The target is a bacterial four-helix bundle protein.

Target sequence: MADGNNIVKEKAEKFAIRIVKCSRFIRETKREYSLADQLLRCGTSIGANLYEAEFAQSKADFISKMSIALKEASETKYWLWLLHSTDILEDKIYYSMNTDLKNIISLLVSILRSLKGVDSKK

Starting binder, a 68-residue minibinder: SSDTLEDAIAAASFFLRILRNHARRVAKTEADRREYRRIYRAFRDHVRGLFGPEVSDGDDDDNDDNIL

This is the structural model for those sequences.
């Protein structure tokens, strides 16, 4: 019984690990340091803010952390697109990471909508 | 091979756990608990609609008596 809970946790943390590995690849293989630093900062900030949200002391603080995570995810989407558009990041890696990121953005939007009570009737 | 559905299920399940843990931390009145139950169920039902019934926060509990 190897760990149903551990497997789920590992898969949920997969994006942050991919960001770290992607940033390392860009630095070491493409010698692009500035864009790699931007990707690393915003991409890992998503998870960091989600982690902080878990321990938020109020609903307002929770919404704030989720909102920051969404803003960082949107910025990450921009840096991934730029790296791809400049041929630094290959199609396979870009589309795979962009798919993961799109799902994260969708989850952030959905949870924020539920928290703010925006149009739960519709 | 890349299993995007499996990754989405894991991410959604992680978000659901975060929401439950937050709710249990800050809901202090019965009105708070009722509001967070509504929020939790709305989010859970939405993400289960997107990614399937396997989305779970690990408690495997649909009972309204178990506050989030």
């Amino acid at each position: 019984m190897a760990d149903g809970n551990n497997i789920v946790k590992e898969k949920a943390e997969k994006f942050a690990i991919r960001i770290v590995k992607c940033s390392r690849f860009i630095r070491e293989t493409k010698r692009e340091y500035s864009l790699a630093d931007q990707l690393l900062r915003c991409g890992t900030s998503i998870g960091a803010n989600l982690y902080e949200a878990e321990f938020a002391q109020s609903k307002a603080d929770f919404i704030s952390k989720m909102s920051i995570a969404l803003k960082e995810a949107s910025e990450t989407k921009y840096w991934l697109w730029l790296l791809h558009s400049t041929d630094i990041l290959e199609d396979k890696i870009y589309y795979s990471m962009n798919t993961d990121l799109k799902n994260i953005i969708s989850l952030l939007v959905s949870i924020l909508r539920s928290l703010k009570g925006v149009d739960s009737k519709k | 091979s890349s299993d995007t559905l499996e990754d989405a299920i894991a991410a959604a399940s992680f978000f659901l756990r975060i929401l439950r843990n937050h709710a249990r931390r800050v809901a202090k009145t019965e009105a708070d608990r009722r509001e967070y139950r509504r929020i939790y169920r709305a989010f859970r039902d939405h993400v289960r609609g997107l990614f399937g019934p396997e989305v779970s926060d690990g408690d495997d509990d649909d009972n309204d008596d178990n506050i989030l």

The site lies mostly on the target's helices. It combines nonpolar residues, including Phe62, Leu107, Ile111 and Leu115, with polar ones such as Glu54, Asp100 and Ser110, and takes in a loop from Ala56 to Ser58. The binder meets it with two helices. All structures and outcomes here are predictions from a structural model, plausible but untested by experiment.

## Design 1

The starting binder is the first running best, and its Ala12, in helix 1, rests against target Leu107. What does p.Ala12Met do?

Result: The mutation is predicted to be very harmful, and the model finds no reliable bound arrangement. There is probably too little room here for a long side chain.

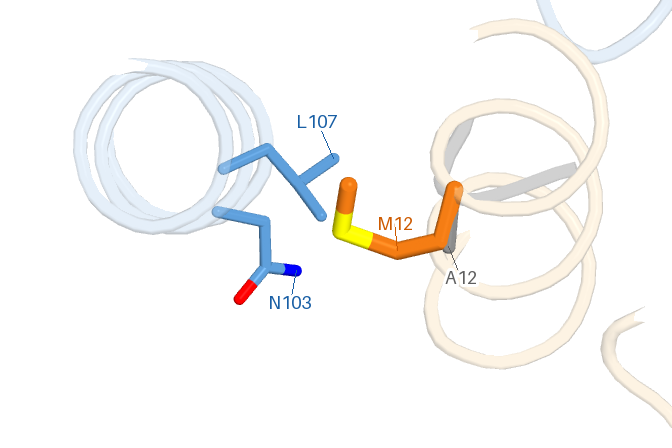
p.Ala12Met overlaid on the earlier pose near Asn103 and Leu107, with the old side chain gray, the new one orange and target residues blue. These views use one predicted model apiece and draw its polar contacts as dashes; the text goes by what most predictions agree on, which may be fewer bonds.

## Design 2

Binder Phe43, in helix 2, lies against target Leu107, Ser110 and Ile111. How does p.Phe43Gln fare?

Result: It is strongly disfavored by the calculation, which cannot place the binder with confidence. A polar amide is likely a poor substitute for a ring on this largely nonpolar surface.

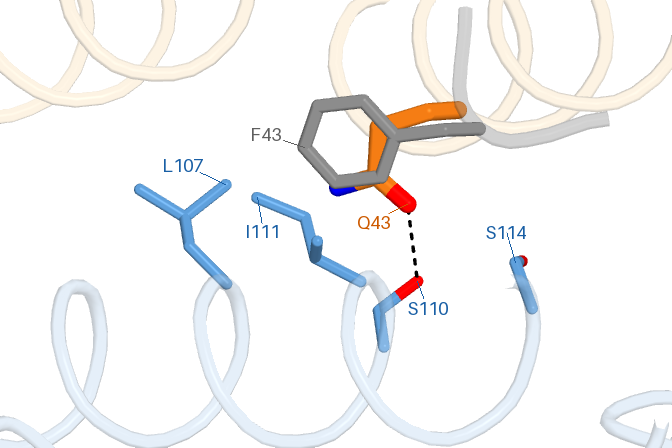
p.Phe43Gln with target Leu107, Ser110, Ile111 and Ser114.

## Design 3

Leu19, in the binder's first helix, contacts target Phe62 and Ile111. What follows from p.Leu19Ser?

Result: The predicted effect is strongly negative, and no dependable complex emerges. Small, polar serine presumably leaves a gap between these hydrophobic residues.

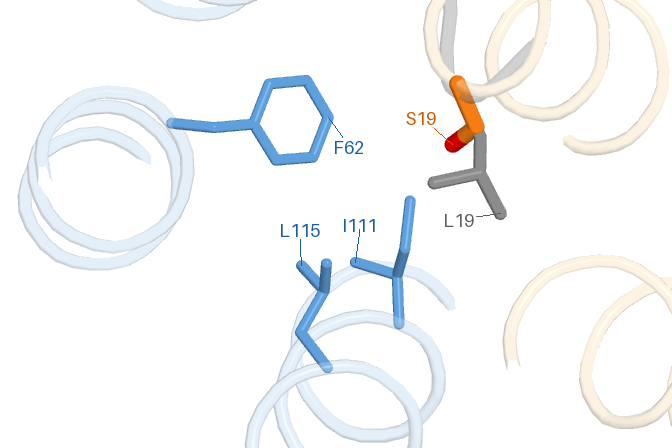
p.Leu19Ser overlaid on the earlier pose, with target Phe62, Ile111 and Leu115.

## Design 4

What if the same leucine, beside target Phe62 and Ile111, takes on a charge through p.Leu19Glu?

Result: This design is far less likely to bind, by the model, and its placement is uncertain. Burying a carboxylate is costly, and together with serine this suggests that the position needs nonpolar bulk.

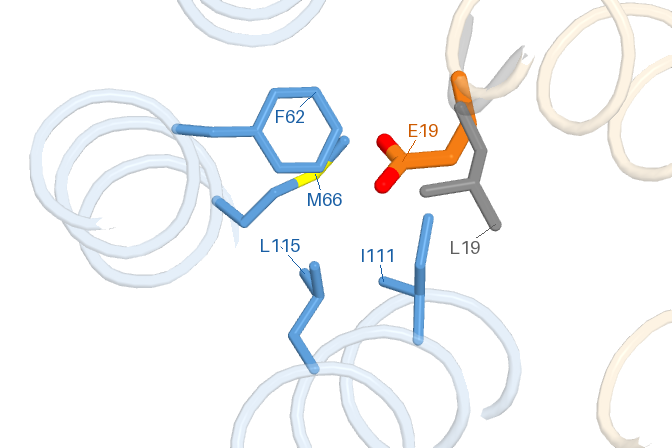
p.Leu19Glu overlaid on the earlier pose, with target Phe62, Met66, Ile111 and Leu115.

## Design 5

Binder Phe43 covers target Leu107, Ser110 and Ile111. How does the larger ring of p.Phe43Trp compare?

Result: It is computed to be highly unfavorable, with no trustworthy docking. Aromatic character alone seems insufficient, and the indole may be too large.

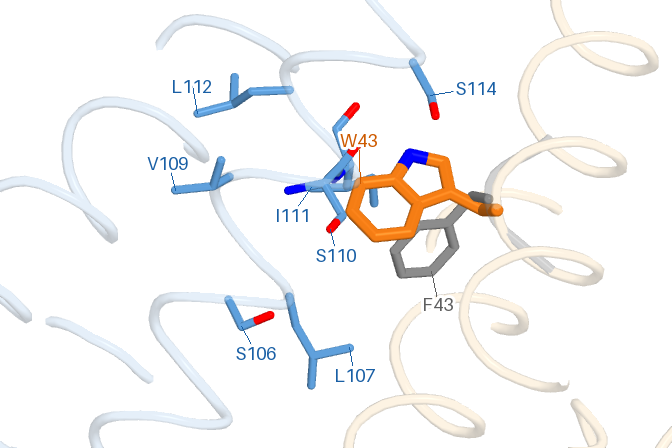
p.Phe43Trp overlaid on the earlier pose, with target residues including Leu107, Ser110 and Ile111.

## Design 6

Ile39, in binder helix 2, sits against target Ser114 and Leu115. What is the effect of p.Ile39Gln?

Result: The calculation strongly disfavors it and settles on no convincing complex. Loss of hydrophobic packing against Leu115 is a plausible cause.

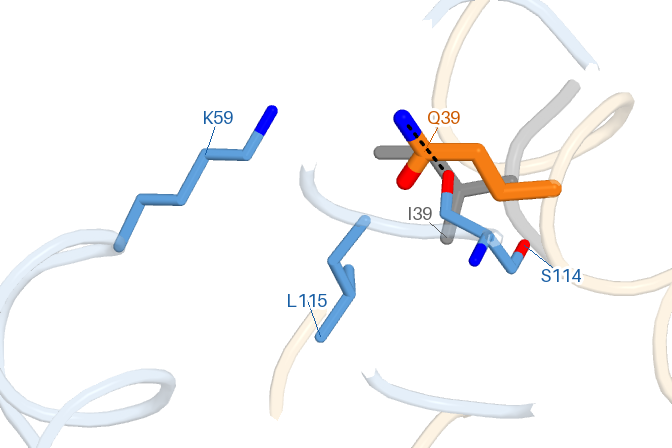
p.Ile39Gln with target Lys59, Ser114 and Leu115.

## Design 7

Binder Leu50, in helix 2, only grazes target Ser106. What happens with p.Leu50Met?

Result: The mutation is computed to be highly favorable, and this design becomes the running best. Met50 lightly contacts target Ser106, Leu107 and Ser110. Elsewhere, binder Phe14, Arg17 and His22 gain contacts with target Lys9, Asn5 and Ser58, respectively. Flexible methionine may let the whole binder settle better, since its own light contacts hardly explain so large a gain.

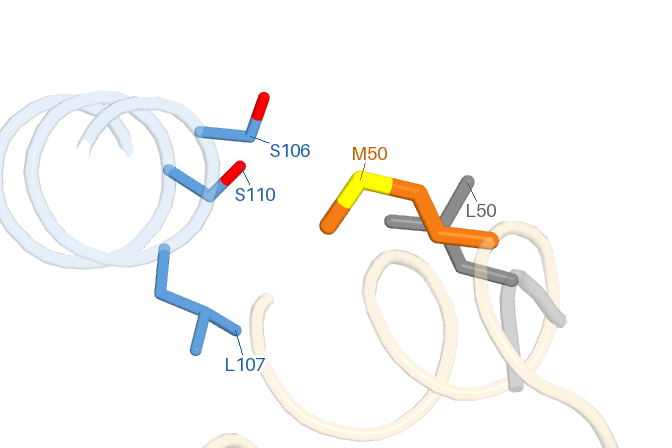
p.Leu50Met with target Ser106, Leu107 and Ser110.

## Design 8

The neighboring binder residue, Phe51, leans on target Asn103 and Leu107. How does p.Phe51Leu perform?

Result: The predicted effect is negative. Leu51 holds no consistent contact, and binder Phe14 and Val47 lose target Lys9 and Leu107, respectively. Leucine probably lacks the ring's reach.

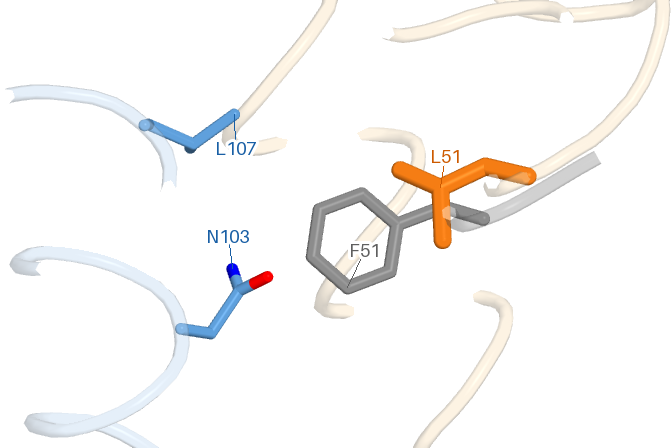
p.Phe51Leu with target Asn103 and Leu107.

## Design 9

Binder Arg25, in helix 1, hydrogen-bonds to the backbone of target Glu54 and lies on Phe55, while binder His46, in helix 2, hydrogen-bonds to target Ser110. What do p.Arg25His and p.His46Tyr do together?

Result: The pair is predicted to be very harmful. His25 merely brushes Glu54 and Phe55, Tyr46 has no stable partner, and binder His22 loses target Ser58. The two missing hydrogen bonds may explain this, though neither mutation is tested alone.

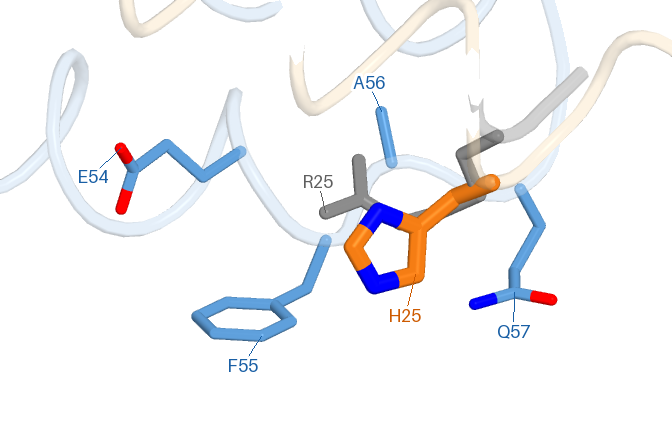
p.Arg25His with target Glu54, Phe55, Ala56 and Gln57.

## Design 10

Asp7, in binder helix 1, forms a salt bridge with target Lys14 and lies near target Asp100. How does p.Asp7Asn fare?

Result: It is favored by the calculation and joins Met50 in the running best. Asn7 touches and hydrogen-bonds to Asp100, while binder Phe14 loses target Lys9. Replacing repulsion between two acids with a hydrogen bond apparently outweighs the lost salt bridge.

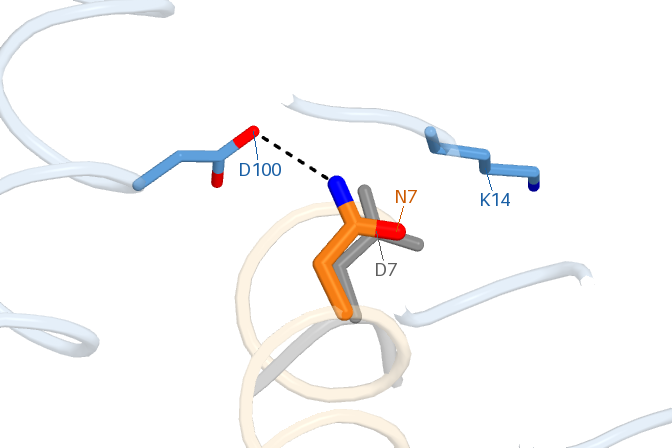
p.Asp7Asn with target Lys14 and Asp100.

## Design 11

Binder Phe15, in helix 1, nestles among target Leu50, Leu107, Leu108 and Ile111. Binder Val47, in helix 2, also meets Leu107. What comes of combining p.Phe15Met and p.Val47Ala?

Result: The predicted effect is positive, and both mutations enter the running best. Met15 keeps these partners except Leu50, and Ala47 just reaches Leu107. Binder His22 gains a hydrogen bond to the backbone of target Ala56, and the backbone of binder Phe43 gains one to target Ser114. Less bulk may allow a closer fit, but the credit cannot be divided.

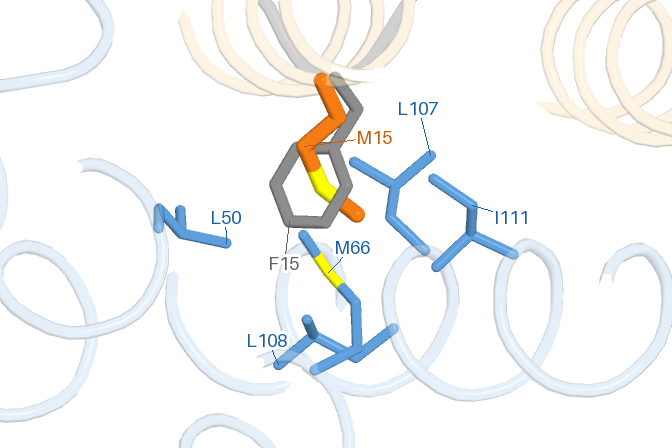
p.Phe15Met with target Leu50, Met66, Leu107, Leu108 and Ile111.

## Design 12

Phe14, in binder helix 1, touches target Ala12 and Tyr51. What does p.Phe14Leu do?

Result: It is predicted to be harmless but no improvement, so the running best stands. Leu14 keeps both partners, and binder Ala10 and His22 pick up target Ala12 and Glu54, respectively. A ring seems dispensable here.

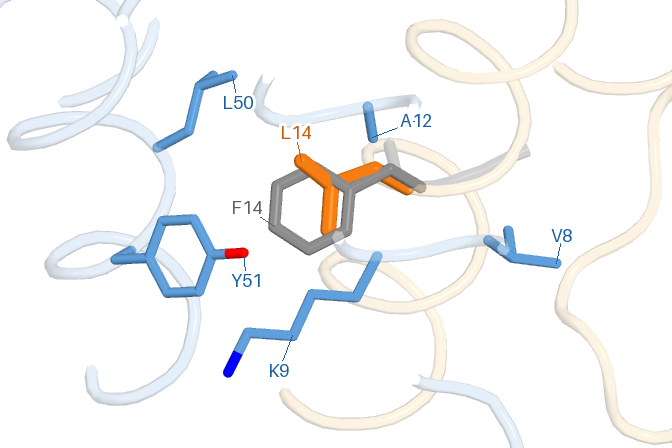
p.Phe14Leu with target Val8, Lys9, Ala12, Leu50 and Tyr51.

## Design 13

Binder Phe43 contacts target Leu107, Ser110 and Ile111, with its backbone bonded to Ser114. Asp57, in a binder loop, skims target Asn5. How do p.Phe43Met and p.Asp57His fare together?

Result: The combination is computed to be unfavorable. Met43 retains only Leu107 and Ile111, and His57 has no lasting contact. Binder Met15 loses Ile111, and binder His46 loses its bond to Ser110. Poorer filling at position 43 is a likely cause, although the loop mutation may contribute.

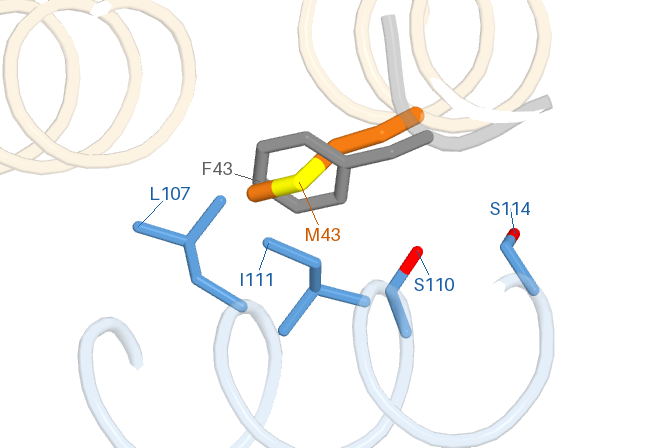
p.Phe43Met with target Leu107, Ser110, Ile111 and Ser114.

## Design 14

Binder Arg25 engages the target's Glu54 backbone and Phe55. What is the effect of p.Arg25Lys?

Result: By the model, this design is much less likely to bind, and its position on the target is unresolved. Positive charge alone appears inadequate. Arginine's flat guanidinium group may offer a mix of reach, bonding and packing that neither lysine nor histidine matches.

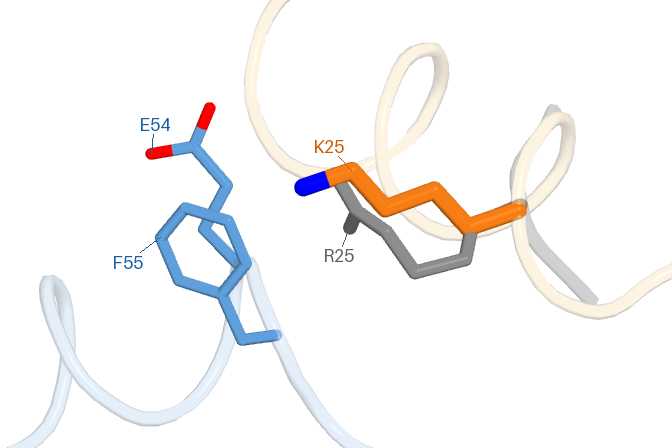
p.Arg25Lys overlaid on the earlier pose, with target Glu54 and Phe55.

## Design 15

In binder helix 1, Met15 contacts target Leu107, Leu108 and Ile111, while His22 touches target Ala56, Ser58 and Phe62 and bonds to the Ala56 backbone. What follows from p.Met15Phe with p.His22Trp?

Result: The predicted effect is neutral, and neither is carried forward. Phe15 regains target Leu50. Trp22 keeps histidine's contacts and adds target Glu54 and Lys59, while binder Ile18 loses target Ala53. Both rings may be tolerated, or their effects may cancel.

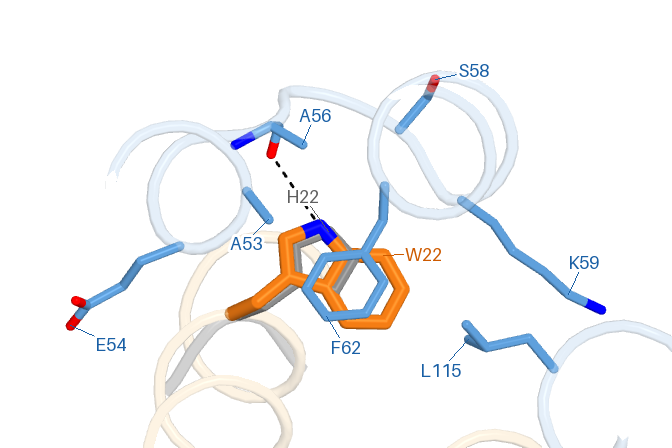
p.His22Trp with target residues including Glu54, Ala56, Ser58, Lys59 and Phe62.

## Design 16

Binder Ile39 meets target Ser114 and Leu115, and one turn along, Phe43 engages target Leu107, Ser110, Ile111 and Ser114. What happens with p.Ile39Tyr plus p.Phe43Gln?

Result: The pair is heavily disfavored by the calculation, leaving no credible bound structure. Gln43 is already very harmful alone in design 2's prediction, so little can be concluded about tyrosine.

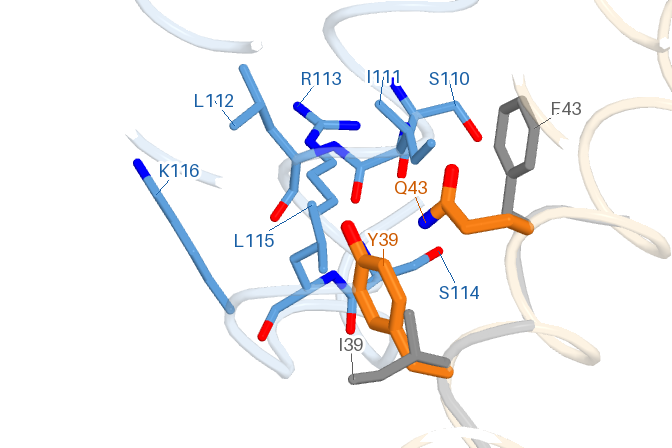
p.Ile39Tyr and p.Phe43Gln overlaid on the earlier pose, with target residues including Ser110, Ile111, Ser114 and Leu115.

## Design 17

With binder Phe43 spanning that same patch, from target Leu107 to Ser114, how does p.Phe43Leu compare?

Result: It is predicted to be very harmful. Leu43 holds only target Ile111, and binder Asn7, Met15 and Asn21 lose packing against target Asp100, Ile111 and Glu54, respectively. Given the glutamine, tryptophan and methionine variants, phenylalanine's particular size and shape seem to matter.

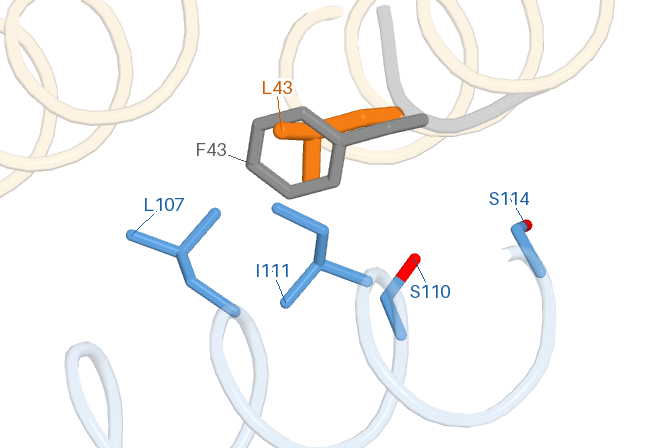
p.Phe43Leu with target Leu107, Ser110, Ile111 and Ser114.

## Design 18

Gly58, in a binder loop, makes glancing contact with target Asn5. What does p.Gly58Asp do?

Result: The calculation neither favors nor disfavors it, and the running best is unchanged. Asp58 hydrogen-bonds to the Asn5 backbone, but a bond from a presumably mobile loop may be worth little.

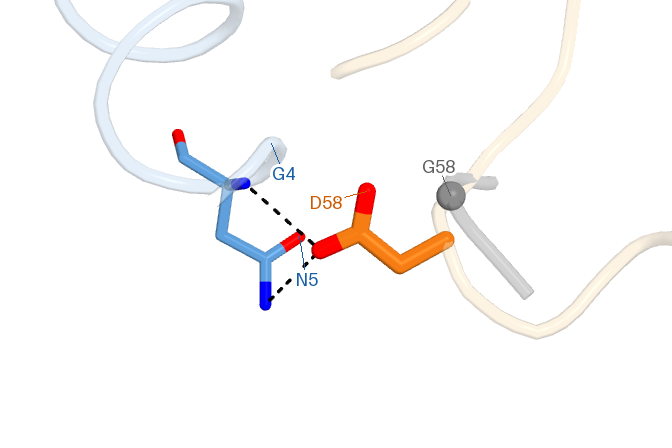
p.Gly58Asp with target Gly4 and Asn5.

## Design 19

Phe51, in binder helix 2, rests on target Asn103 and Leu107. How does p.Phe51Pro fare?

Result: The predicted effect is strongly negative. Pro51 makes no persistent contact. Binder His46 loses its bond to target Ser110 and binder Met50 its packing against target Ser106, although binder Ala10 gains target Ala12. Besides removing the ring, proline probably distorts the helix.

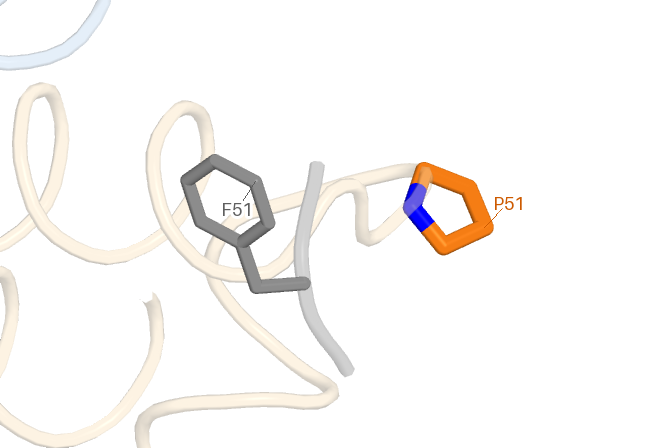
p.Phe51Pro, with the old binder overlaid on the new pose.

## The overall best

Design 11 is the overall best, carrying p.Asp7Asn, p.Phe15Met, p.Val47Ala and p.Leu50Met. By the model, it is far more likely to bind than the start, and its interface is predicted with confidence.

Final sequence: SSDTLENAIAAASFMLRILRNHARRVAKTEADRREYRRIYRAFRDHARGMFGPEVSDGDDDDNDDNIL

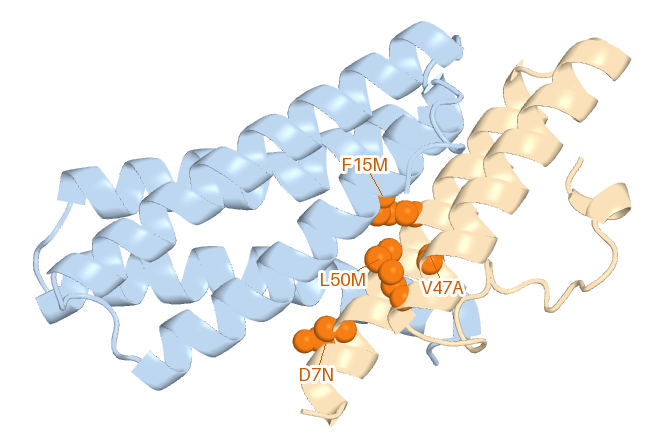
The final complex, with the target pale blue, the binder pale orange and side chains that differ from the start as orange spheres.

## What this target wants

The predictions favor a closely fitted hydrophobic center over target Phe62, Leu107, Ile111 and Leu115. On the binder, that means phenylalanine at 43 and 51, leucine at 19, isoleucine at 39, a small residue at 12 and methionine at 50, with Met15 and Ala47 favored as a pair.

Around that center, they favor binder Arg25 at the target's Glu54 backbone and neutral Asn7 beside target Asp100, with binder His22 and His46 supplying further modelled hydrogen bonds. Binder positions 14 and 58 tolerate the substitutions tried. The predictions argue against polar side chains in the hydrophobic center, added bulk at 12, an acid at 7, and replacing Arg25, Phe43 or Phe51, even with chemically similar residues.